Reading an antibody interface, one substitution at a time

A phenylalanine sits one place from the end of our target, a DUF2384 domain-containing protein from Hyphomicrobiales. It belongs to a short, largely greasy tail that an antibody Fv is modelled to grip along with the neighbouring helices. Every structure and every effect on binding here comes from computation, with no experiment behind it.

The target sequence: MSNLARKQTADNLRGRAGILAEAEAAALSGSALRLAPSRVKAALAPHFDANEIESVVAPHRTLQRRVARGEALTEDESDRAVRLARIADHAERVFGDSDKAGRWLRKPVPALHGRTPVELLQTETGARKVEDELIRIDHGIFG

The starting antibody: VH: EVQLQQSGAELVRPGALVKLSCKASGFTLTRLYIHWVKQRPEQGLEWIGWIRPISNEIIYDPRFRGKASITADTSSNTAYLQLSSLTSEDAAVYYCATRRVGGGRGKNYWGQGTTLTVSA VL: DIQMTQSPSSLFASLGGKVTITCKASQDIFDLLAWFQHKPGKGPRLLIHYDNIRAPGIPSRFSGSGSGRDYSFSISNLEPEDIATYYCLQYLYLGTFGGGTKLEIK

Numbering runs sequentially along each chain. At the start, target F142 lies among heavy-chain H35, W47 and W110 and light-chain F36, L89 and F97. Each variant is compared with its parent, the best design up to that point.

With light-chain L89Y, predicted binding is essentially unchanged. Leucine and tyrosine both rest against target F142 from this CDR-L3 position, and heavy-chain H35 gains a hydrogen bond to the backbone of target H139. The larger ring seems tolerated without offering an advantage, so the parent stays.

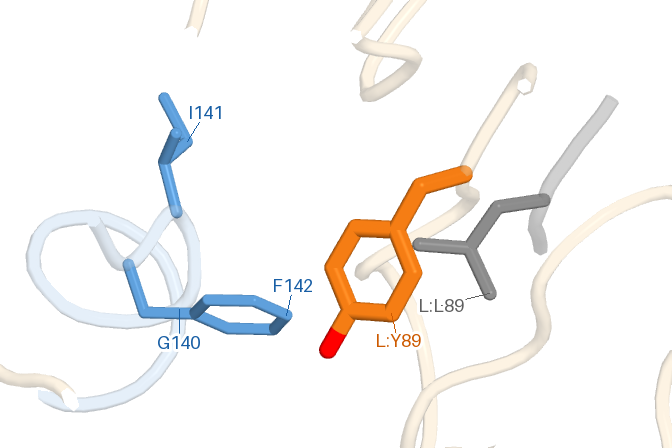
Light-chain L89Y beside target G140, I141 and F142, with the old side chain in gray, the new one in orange and target residues in blue. Only one of the repeated predictions is pictured each time, with dashes for its possible hydrogen bonds; the text follows the consensus of the predictions, so the two can differ.

After light-chain F30Y, modelled binding deteriorates. The CDR-L1 phenylalanine lies against target W104 and K107, whereas the tyrosine variant cannot be placed with confidence. An added hydroxyl may suit that surface poorly, but there are no reliable contacts to confirm it. F30 is kept.

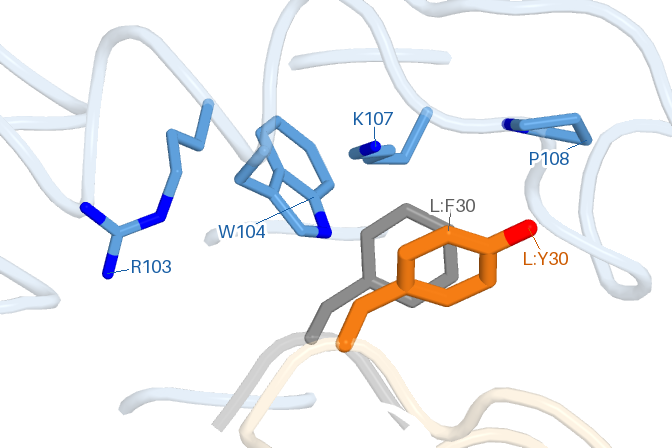
Light-chain F30Y near target R103, W104, K107 and P108.

Binding after light-chain D31Q and H49Y is predicted to be weaker. In the parent, D31 of CDR-L1 meets target K100, and framework H49 touches target I141. Removing an acid beside a lysine could be costly, as could enlarging a ring beside the tail. The pose is uncertain, however, and neither substitution can be singled out. Both are dropped.

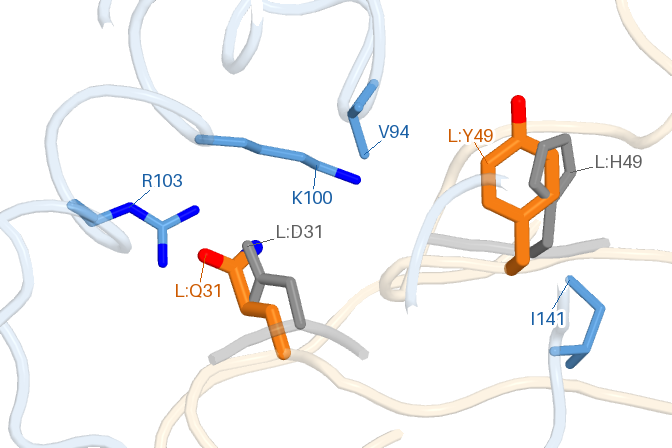
Light-chain D31Q and H49Y, laid onto the parent's pose, with target V94, K100, R103 and I141.

Given heavy-chain R99S and G104R, both in CDR-H3, the complex is expected to be more stable. R99 hydrogen-bonds to the backbone of target D138 and leans on I141, while serine has no steady contact. At 104, arginine brushes target R93 through G96 and D138, which glycine does not reach. Moving the long, positive side chain may suit the end of that helix, where backbone carbonyls tend to be free. The credit belongs to the pair, and this becomes the parent.

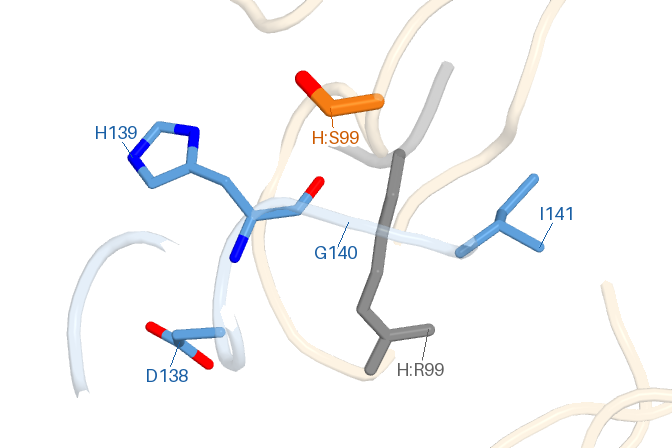
Heavy-chain R99S with target D138, H139, G140 and I141.

With heavy-chain Y33D and light-chain Y50V, predicted binding weakens sharply. Heavy-chain Y33, in CDR-H1, packs against target R136 and H139, and light-chain Y50, in CDR-L2, hydrogen-bonds to target D138. Neither shorter replacement keeps a steady contact, and heavy-chain W50 and light-chain F30 lose packing too. Losing both rings, or adding an acid, may unsettle the wider interface. The pair is discarded.

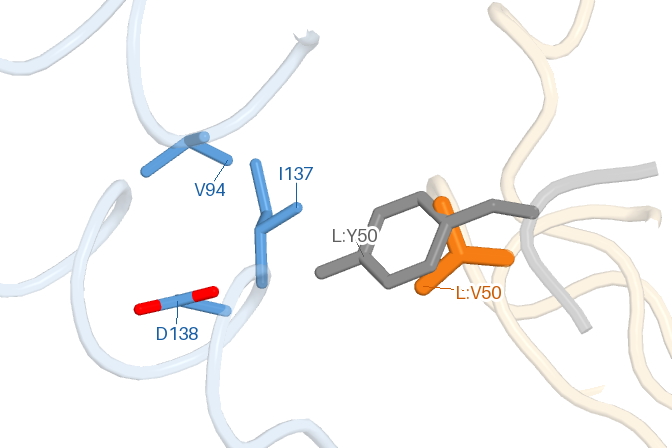
Light-chain Y50V with target V94, I137 and D138.

After light-chain Y93E, modelled binding improves. The CDR-L3 tyrosine lies on target P110 and A111. Glutamate keeps the proline contact and adds a salt bridge to target K107, while light-chain F30 gains contact with target K100. An acid plausibly suits this lysine-bearing edge better than a neutral ring. E93 is carried forward.

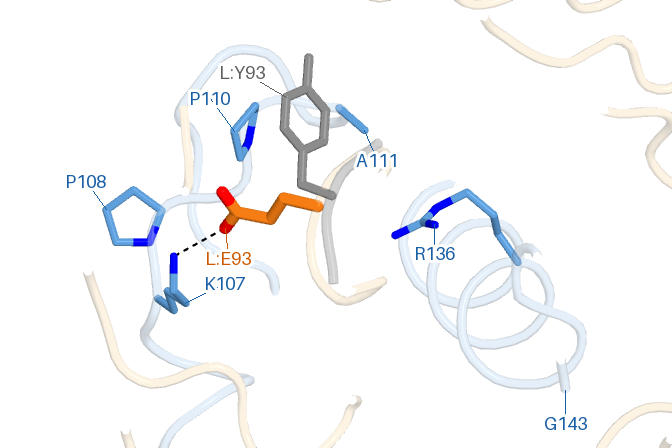
Light-chain Y93E with target K107, P108, P110, A111, R136 and G143.

Binding after heavy-chain N108V is predicted to be about the same. This CDR-H3 asparagine touches target F142 and hydrogen-bonds to its backbone, while valine packs against I141 instead. Light-chain Y91 picks up F142, and light-chain Y50 loses a backbone bond to target D138. The gains and losses seem to cancel, and N108 stays.

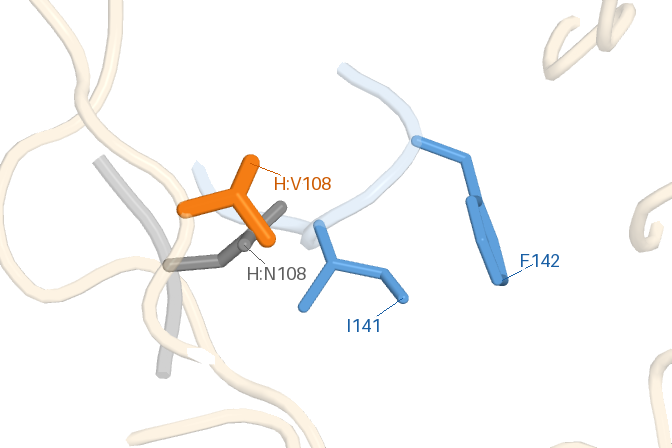
Heavy-chain N108V beside target I141 and F142.

Given light-chain E93G, the complex is expected to be less stable. Glycine gives up both the salt bridge to target K107 and the packing on P110, and only grazes R136. Several contacts elsewhere fade too. This suggests that glutamate helps through its own interactions, beyond simply removing the tyrosine. E93 is kept.

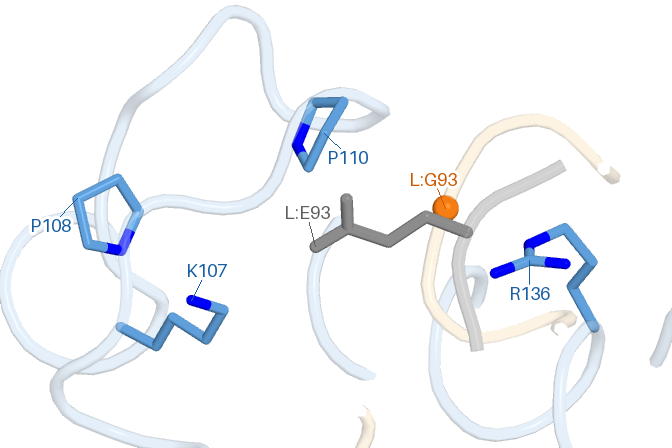
Light-chain E93G with target K107, P108, P110 and R136.

With heavy-chain Y33F, predicted binding improves. In the current parent, tyrosine only skims target R136 and H139, whereas phenylalanine settles against I135 and H139. Heavy-chain H35 also gains contact with target G140, and light-chain L92 with target F95. Without its hydroxyl, the ring may sit more comfortably beside the isoleucine. This is the new parent.

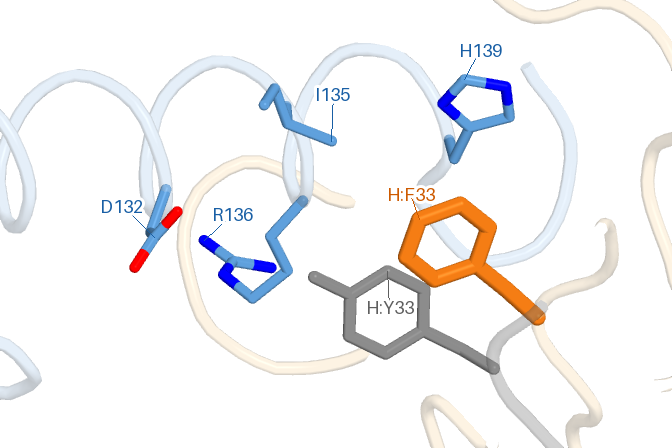
Heavy-chain Y33F with target D132, I135, R136 and H139.

After heavy-chain N108F, modelled binding deteriorates. Phenylalanine touches both target I141 and F142, where asparagine now touches only F142. But heavy-chain G103 and R104 lose hydrogen bonds to the backbone of target D138 and V94, respectively. Since valine is tolerated here, the likely trouble is bulk that displaces CDR-H3. The parent stands.

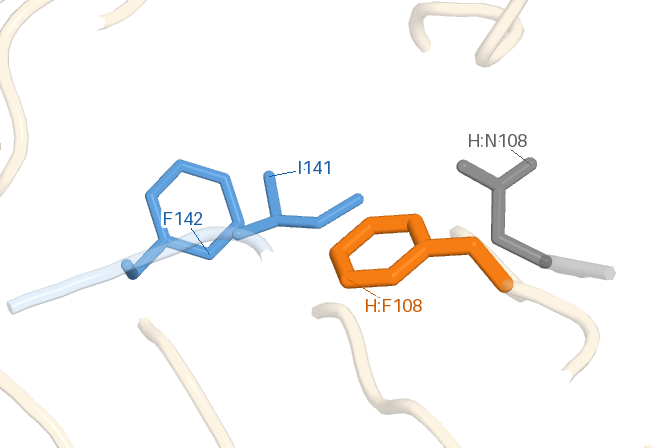
Heavy-chain N108F beside target I141 and F142.

Binding after heavy-chain G103I and light-chain F30N is predicted to be weaker. G103 bonds to target D138 through its backbone, and isoleucine loses that hold. F30 by now spans target F95, K100, R103, W104 and K107, but asparagine reaches only K107. Light-chain D28 gains a salt bridge to that lysine, while heavy-chain R104 loses backbone bonds. A stiffer loop or the missing ring could be responsible, and neither substitution is kept.

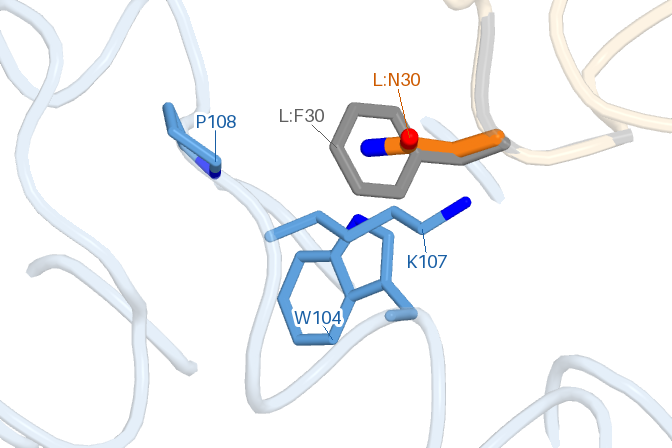
Light-chain F30N with target W104, K107 and P108, the old binder laid onto the new pose.

Given heavy-chain F33G and light-chain L32I, the complex is expected to be about as stable as before. In CDR-L1, isoleucine keeps leucine's contacts with target F95 and I137. Glycine abandons target I135 and H139, but heavy-chain R100 forms new backbone bonds to target D138 and H139. That rearrangement may compensate, so a ring at 33 appears dispensable in this setting. The parent is retained.

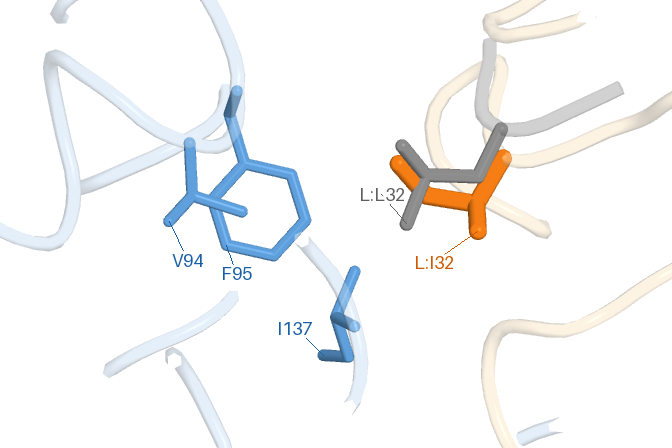
Light-chain L32I with target V94, F95 and I137.

With light-chain Y91K and G95E, both in CDR-L3, predicted binding improves. Tyrosine makes only glancing contact with target R136, I137 and I141. Lysine packs against I137 and F142 and hydrogen-bonds to the backbone of I137, F142 and G143. Glutamate, where glycine had no steady contact, touches target G140 and bonds to the backbone of I141. Together they seem to satisfy the tail's exposed polar groups, and both are carried forward.

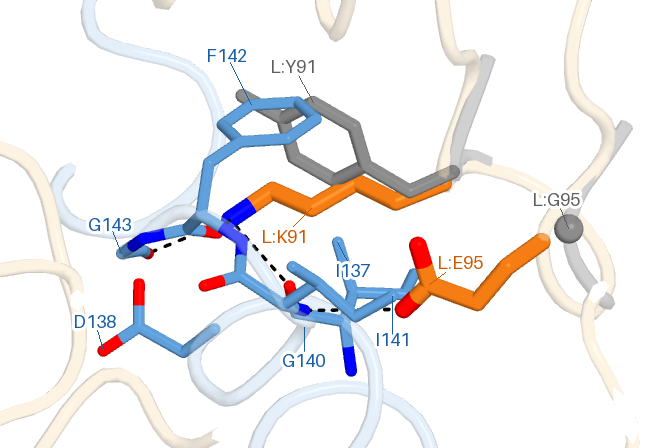
Light-chain Y91K and G95E with target I137, D138, G140, I141, F142 and G143.

After light-chain K91L, modelled binding deteriorates greatly. Leucine still packs against target I137 and F142, and its backbone bonds to R136, but the lysine's hydrogen bonds vanish. Heavy-chain G102, G103 and R104 lose bonds to the target as well. Greasy contact alone apparently cannot replace the charged amine, so K91 stays.

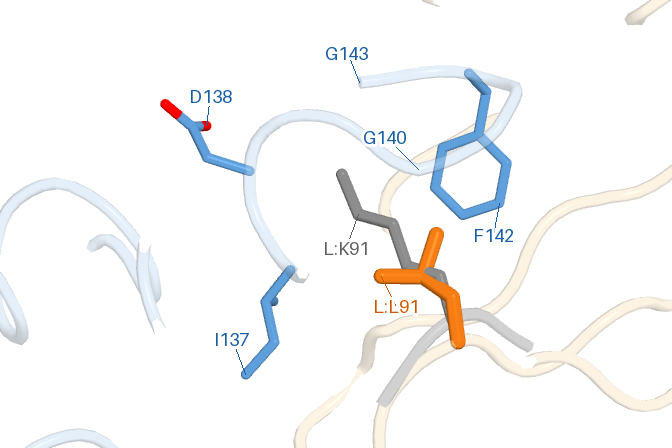
Light-chain K91L with target I137, D138, G140, F142 and G143.

The best design overall carries heavy-chain Y33F, R99S and G104R with light-chain Y91K, Y93E and G95E. Its predicted binding is far better than the starting antibody's, and its interface is modelled with confidence.

The final sequence: VH: EVQLQQSGAELVRPGALVKLSCKASGFTLTRLFIHWVKQRPEQGLEWIGWIRPISNEIIYDPRFRGKASITADTSSNTAYLQLSSLTSEDAAVYYCATSRVGGRRGKNYWGQGTTLTVSA VL: DIQMTQSPSSLFASLGGKVTITCKASQDIFDLLAWFQHKPGKGPRLLIHYDNIRAPGIPSRFSGSGSGRDYSFSISNLEPEDIATYYCLQKLELETFGGGTKLEIK

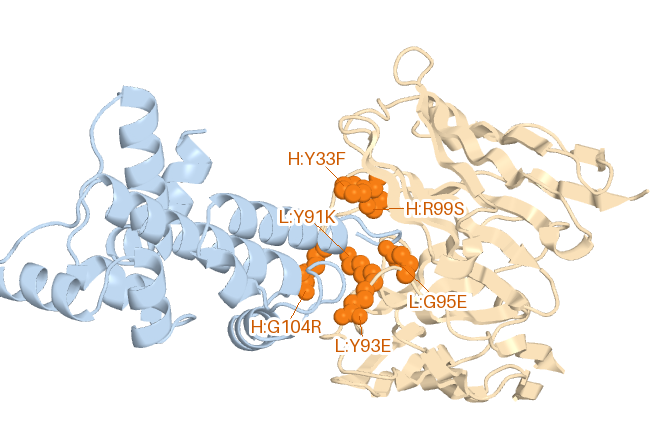
The whole final complex, with the target in pale blue, the binder in pale orange and side chains that differ from the start as orange spheres.

The predictions favor a binder that encloses the target's tail and also hydrogen-bonds to its backbone. In the final model, target I141 sits among heavy-chain H35, W47 and W110 and light-chain F36, while target F142 has shifted toward light-chain L46, H49 and Y50. Lysine at light-chain 91 has the clearest support as a backbone partner, accompanied by light-chain E95 and by a heavy-chain loop with serine at 99, glycine at 103 and arginine at 104.

Around the tail, the models favor glutamate at light-chain 93 for target K107, phenylalanine at light-chain 30 for the surface around target W104, and phenylalanine over tyrosine at heavy-chain 33. They disfavor a bulky ring at heavy-chain 108, tyrosine at light-chain 30, glycine at light-chain 93, the combination of heavy-chain Y33D with light-chain Y50V, and trading the light-chain 91 lysine for a purely hydrophobic side chain.